Tuning a minibinder against a Microbispora SCP domain

The target was an SCP domain-containing protein from Microbispora, possibly a single domain of it: MLAEHNAYRARHGSPPLSLDPALTAFAADWARTIAAAGTLKHSTAPQLGYGENLYWGAPAQPTPAAIVKAWYDRIASYDWSKPGYDRTSGPFTQVVWKSSTRLGVGLARSAHGGWYAVAVYAPGGNVIGQYVDNVPRPL

The starting design was a 78-residue minibinder: QLSFAGDGDYGPLEMARYVFIQAPRELDLEEAYRMMVIMGRALGLSEAQARRALEAARAERPELFRRVDIERFLREYR

All structures and effects described here came from computational prediction, and none was confirmed by experiment.

The binder began with a short strand, in which Leu2 and Phe4 formed backbone hydrogen bonds with the target's Ala58 and Trp56. A loop followed, with Asp7 hydrogen-bonding to the target's His42 and Tyr85, and Tyr10 lying against the target's Leu40 and Arg87. Two binder helices added nonpolar contacts: Met15, Val19, Met39 and Leu43 rested on the target's Trp56, and Met35 and Ile38 on its Pro59. Below, residues belong to the binder unless assigned to the target.

1. With Phe4 to Tyr, the binder was predicted to bind worse. Phe4, in the strand, had packed against the target's Leu40, and the variant could not be placed reliably. The added hydroxyl may have been unwelcome in these nonpolar surroundings. The starting design was kept.

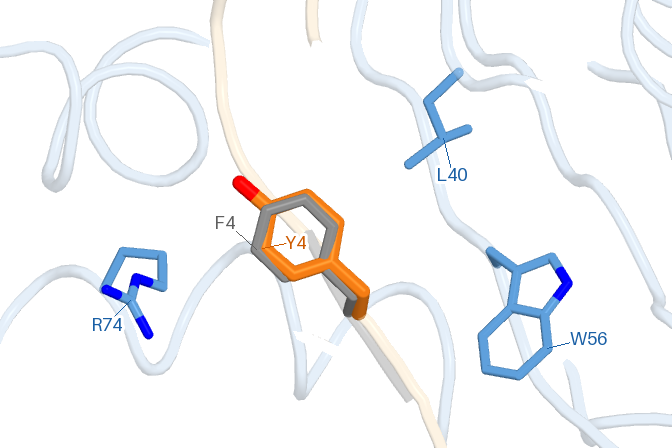
Phe4 to Tyr beside the target's Leu40, Trp56 and Arg74, with the old side chain gray, the new one orange and target residues blue. Here and below, any dashes link polar atoms that lie close in one sampled model; some don't hold up in repeat predictions, and the text doesn't count them.

2. The Gly6 to Tyr variant's predicted affinity increased. The loop glycine had only grazed the target, whereas tyrosine packed against the target's Arg74 and Thr88 and hydrogen-bonded to that arginine, which lost its bond to the backbone of the binder's Ala5. An aromatic ring can lie along an arginine side chain, and here it probably covered unused surface. Tyr6 was carried forward.

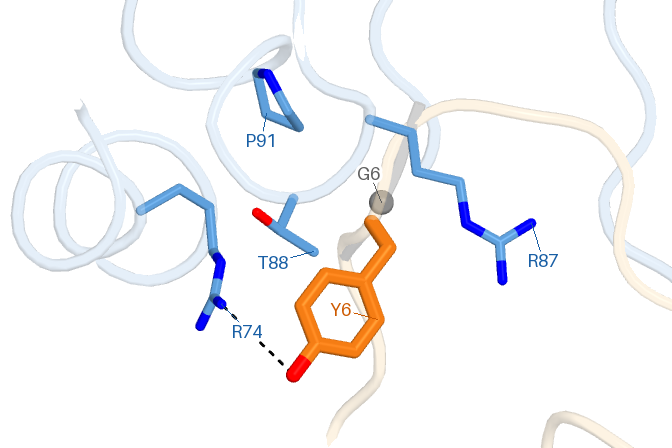
Gly6 to Tyr with the target's Arg74, Arg87, Thr88 and Pro91.

3. Combining Ser3 to Asn, Phe4 to Gln, Asp7 to Glu and Ile38 to Met was expected to weaken binding greatly. No dependable pose emerged. Glutamine removed the ring that lay on the target's Leu40 and Trp56, and the longer glutamate may have overshot the target's His42 and Tyr85, but no single cause could be isolated. The design was discarded.

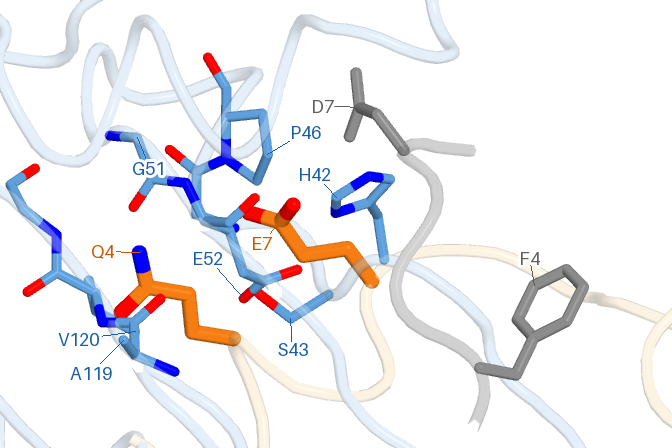
Asp7 to Glu and Phe4 to Gln, laid onto the earlier design's pose, with target residues including His42, Glu52 and Tyr121.

4. Against the target, the variant with Ser3 to Val and Asp9 to Asn performed far worse in prediction than the best design so far, and was dropped. Its placement was uncertain. Ser3 had rested on the target's Tyr55, while Asp9 had lain against the target's Lys41 and bonded to its His42 backbone. Losing a negative charge beside lysine was one possible cause.

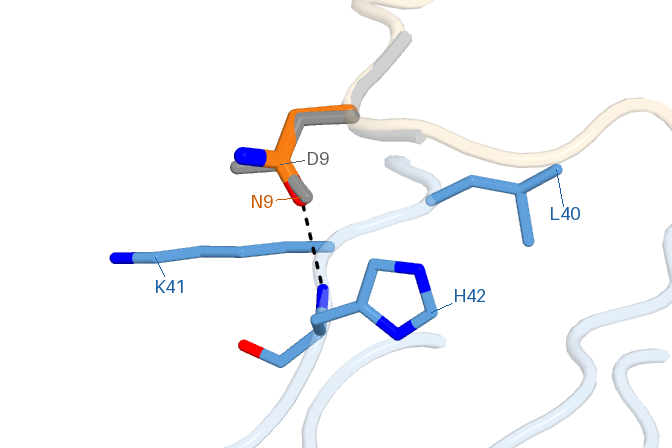
Asp9 to Asn with the target's Leu40, Lys41 and His42.

5. For Tyr10 to Met, the computed verdict was far worse. Methionine kept the loop's backbone bonds to the target's Thr39 and Leu40, but lost the side-chain packing on its Leu40 and Arg87. Tyr6 also traded the target's Arg74 and Thr88 for its Arg87. The ring at position 10 thus seemed to help organize the loop, and it stayed.

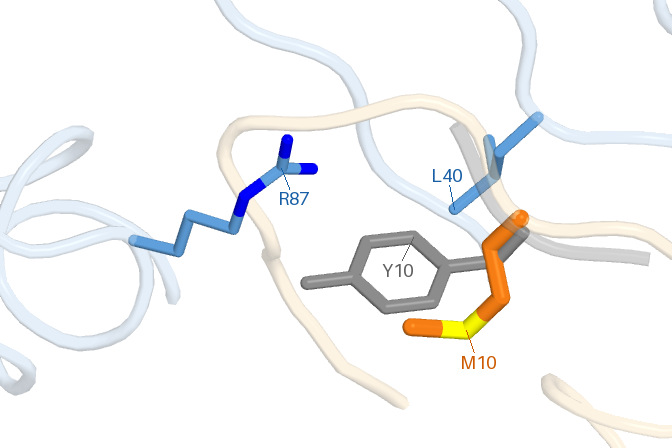
Tyr10 to Met with the target's Leu40 and Arg87.

6. As for Tyr6 to Glu with Asp9 to His, the binder ended up with far weaker predicted binding and no trustworthy pose. Glutamate might seem a natural partner for the target's Arg74, but it lacked tyrosine's broad face, and histidine removed the charge beside the target's Lys41. Either could have mattered, and neither was kept.

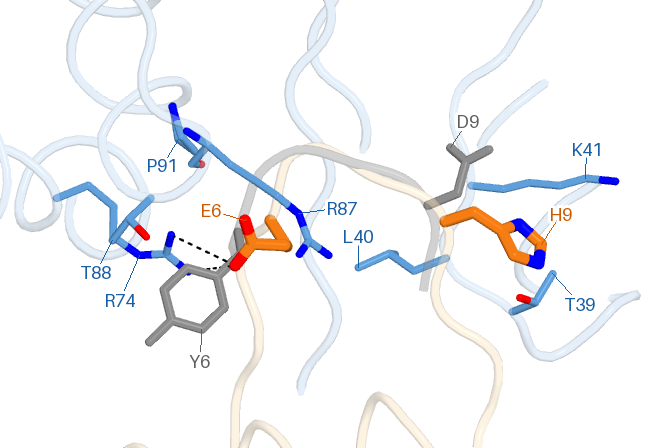
Tyr6 to Glu and Asp9 to His with target residues including Lys41, Arg74 and Thr88.

7. With Met39 to Ser and Arg72 to Glu, modelled affinity increased greatly. Met39, in the second helix, had packed on the target's Trp56 and Ala58, while serine only brushed that tryptophan. Position 72, in the last helix, made no lasting contact either way. Tyr6 lost its hydrogen bond to the target's Arg74, and Met15 came off the target's Trp56. These losses did not explain the gain, though relieved crowding or altered charge might. Both substitutions were carried forward.

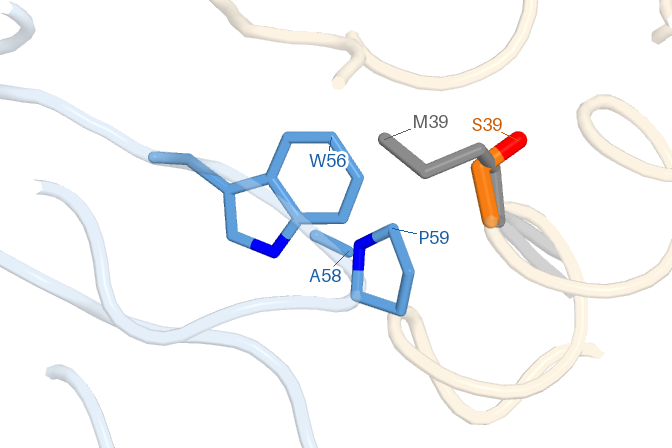
Met39 to Ser with the target's Trp56, Ala58 and Pro59.

8. Together, Leu2 to Trp, Phe4 to Thr, Gly8 to Asn and Ser39 to Asn were expected to weaken binding sharply. The model found no convincing arrangement. The strand lost its phenyl ring and gained a bulky neighbor, while the loop lost a glycine that may have allowed a close approach to the target's His42. All were set aside.

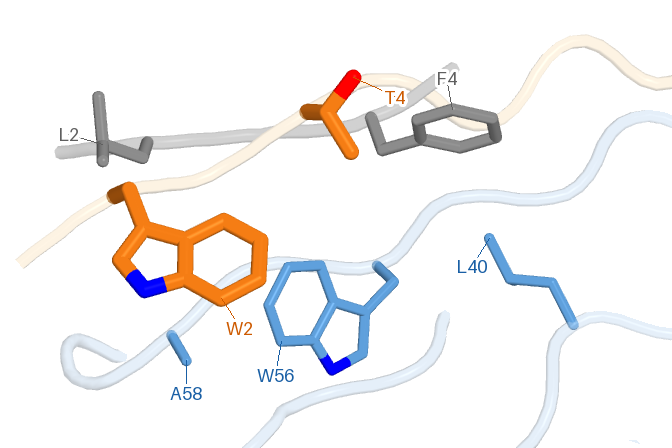
Leu2 to Trp and Phe4 to Thr with the target's Leu40, Trp56 and Ala58.

9. The design carrying Phe4 to Tyr, Ala5 to Glu, Tyr10 to Thr and Tyr18 to Glu was predicted to perform far below the best design so far. It could not be positioned with confidence and was rejected. It repeated the unfavorable Tyr4, put a charge where Ala5 met the target's Ala70, and removed the ring beside the target's Arg87. Tyr18 had made no lasting contact.

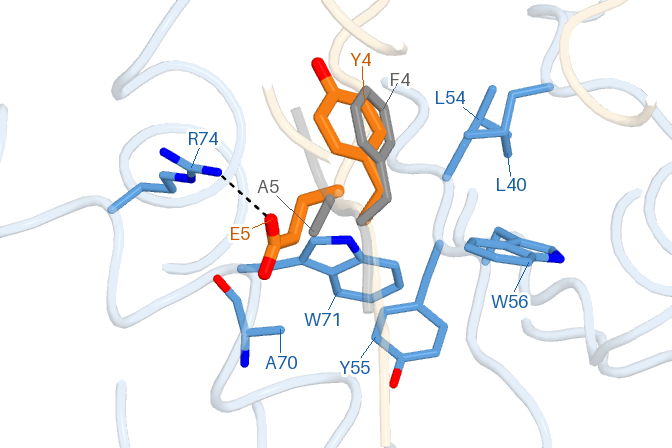
Ala5 to Glu and Phe4 to Tyr with target residues including Leu40, Trp56 and Ala70.

10. For Ile38 to Glu with Glu76 to Arg, the prediction was far worse. Isoleucine in the second helix had packed on the target's Pro59, which glutamate scarcely reached, and Met15 shifted from the target's Thr39 to its Trp56. Position 76 had no stable contact before or after. The lost packing might have contributed, though this design could not establish that. The pair was not adopted here.

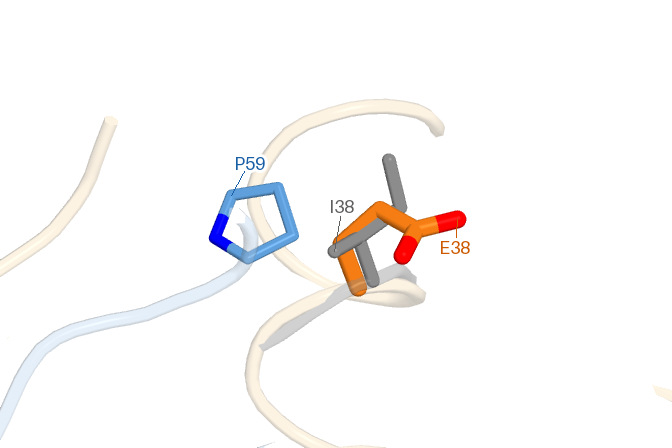
Ile38 to Glu with the target's Pro59.

11. With Glu30 to Asp and Gln49 to Glu, the binder was predicted to bind about as well as before. Both helical positions lacked lasting target contacts in either form, consistent with the neutral result. The best design so far stood.

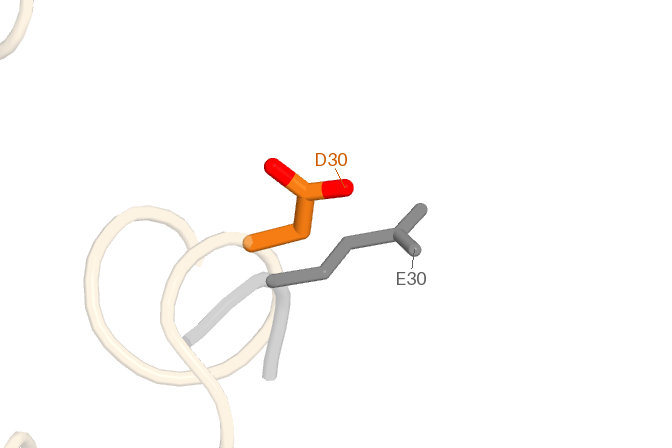
Glu30 to Asp, with no target residue close enough to draw.

12. The predicted affinity of the variant with Ser3 to Ala and Asp7 to Ile fell steeply, and it was dropped. No reliable pose was found. Isoleucine could not reproduce aspartate's side-chain hydrogen bonds to the target's His42 and Tyr85, or its charge near the target's Arg87. That seemed the likelier cause, although Ser3 changed too.

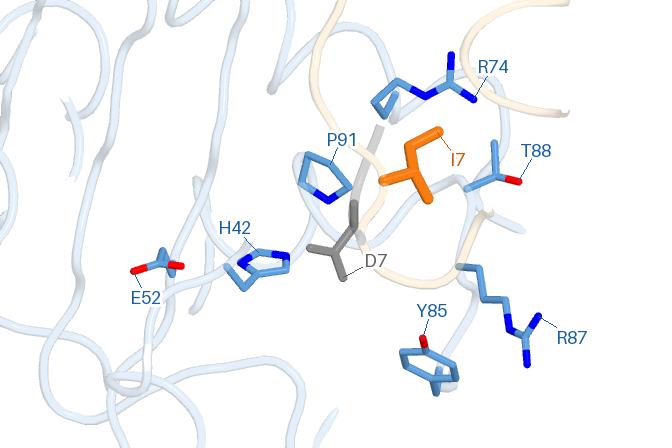
Asp7 to Ile with target residues including His42, Tyr85, Arg87 and Pro91.

13. Asp28 to Pro with Arg67 to Asp was expected to leave binding essentially as it was. Neither loop position held a steady contact with the target before or after, which probably explained the tolerance. Neither substitution was kept.

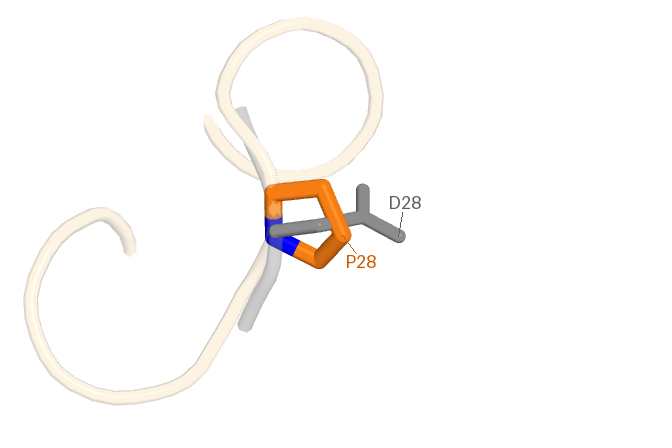
Asp28 to Pro, with no target residue near enough to show.

14. The variant with Ala5 to Glu, Tyr6 to Trp, Arg41 to Tyr and Leu43 to Tyr did far worse in the model than the best design so far. Its pose was unresolved. Larger side chains replaced those touching the target's Ala70, Arg74 and Trp56, so crowding was plausible, while Arg41 had only skimmed the target's His112. The design was discarded.

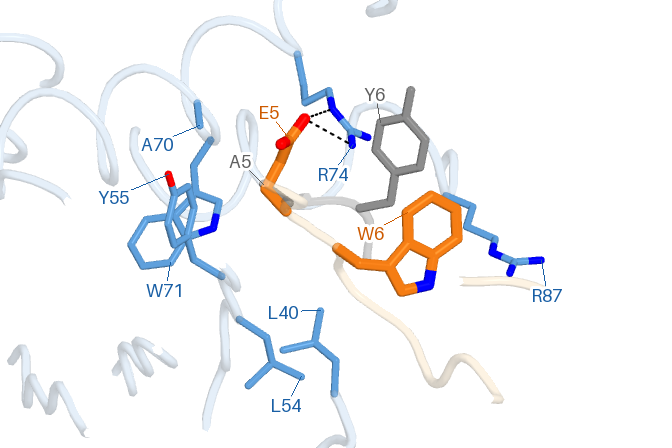
Ala5 to Glu and Tyr6 to Trp with target residues including Ala70, Trp71 and Arg74.

15. For Tyr18 to Ala, Pro24 to Ala, Ile38 to Glu and Glu76 to Arg, the computed verdict was better. Glu38 again barely reached the target's Pro59, and Tyr10 stopped packing on the target's Arg87. The two alanines, both in the first helix and without lasting target contacts, were all that distinguished this from design 10. Alanine favors helices, so one or both may have helped the binder's own fold, but the contacts offered no explanation. All four substitutions were carried forward.

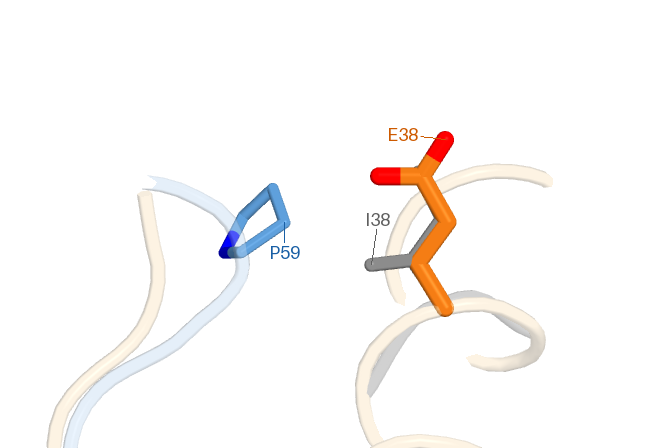
Ile38 to Glu beside the target's Pro59.

16. As for Tyr10 to Phe, the binder ended up binding worse in the prediction. Phenylalanine kept the backbone bond to the target's Leu40, added one to its Thr39 and packed on its Arg87, while Met35 came off the target's Pro59. The extra contacts did not pay off, suggesting some role for the hydroxyl that the contacts did not reveal. Tyr10 stayed.

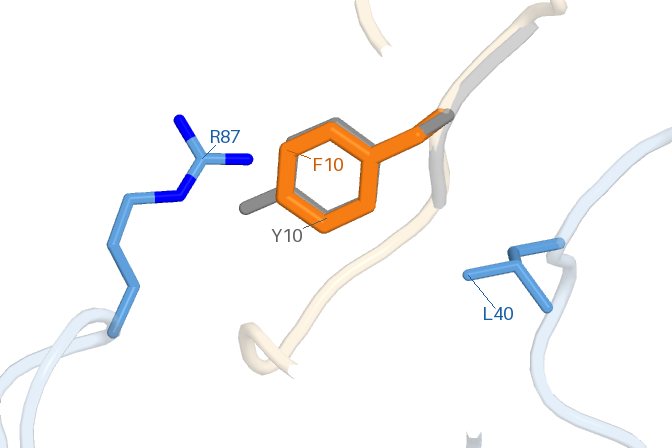
Tyr10 to Phe with the target's Leu40 and Arg87.

17. With Gln1 to Met, Ser3 to Asn, Pro12 to Ile and Glu38 to Gln, computed affinity decreased greatly. Met1 packed on the target's Ala58 and Ala60 but lost glutamine's hydrogen bond to the Ala60 backbone. Asn3 still touched the target's Tyr55, Ile12 remained peripheral, and Gln38 packed on the target's Pro59. The lost bond or proline's lost rigidity might have contributed. None was retained.

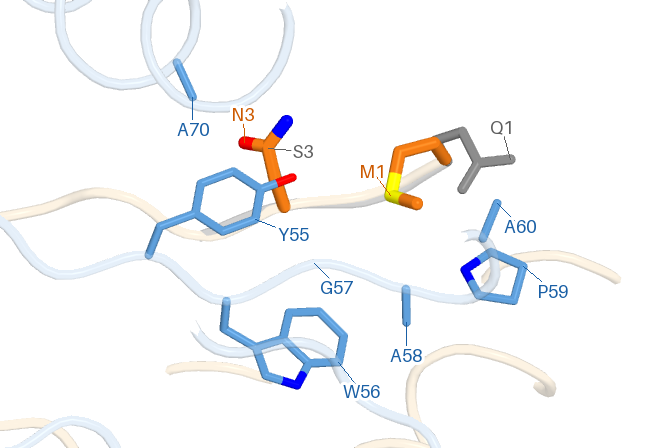
Gln1 to Met and Ser3 to Asn with target residues including Tyr55, Ala58 and Ala60.

18. Tyr6 to Asp, Ser39 to Arg, Ala42 to Thr and Gly44 to Asn were together expected to weaken binding severely. The variant had no credible pose and was rejected. It removed the ring from the target's Arg74 and enlarged three small residues near the target's Trp56 and His112, where room may have been limited.

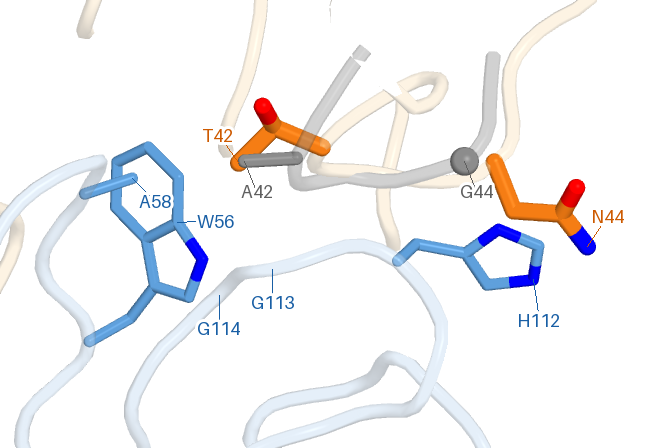
Ala42 to Thr and Gly44 to Asn with the target's Trp56, Ala58, His112, Gly113 and Gly114.

Design 15 was the best overall, with a confidently modelled interface and far better predicted binding than the start. It carried Tyr6, Ala18, Ala24, Glu38, Ser39, Glu72 and Arg76.

Its sequence was: QLSFAYDGDYGPLEMARAVFIQAARELDLEEAYRMMVESGRALGLSEAQARRALEAARAERPELFRRVDIEEFLRRYR

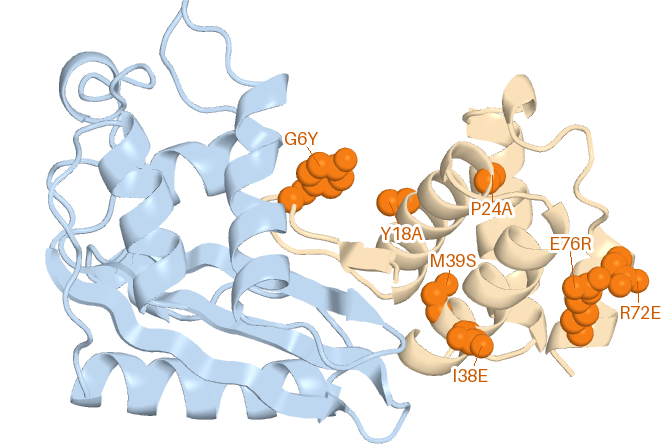
The whole final complex, with the target pale blue, the binder pale orange and side chains that differ from the start shown as orange spheres.

The predictions favored a binder whose first ten residues carried most of the interface: a strand paired with the target's Trp56 and Ala58, Phe4 against its Leu40 and Trp56, and a loop reaching its His42, Arg74 and Arg87. Single substitutions supported phenylalanine at 4 and tyrosine at 6 and 10. Combined substitutions suggested, less firmly, keeping Ser3, a small Ala5 and Gly8, and aspartates at 7 and 9. Nonpolar Met15, Val19, Met35 and Leu43 completed the contact with the target's Leu40, Trp56 and Pro59, alongside a small Ser39. The changes to avoid were polar groups at position 4, loss of the loop's rings or acidic side chains and, more tentatively, added bulk near the target's Trp56.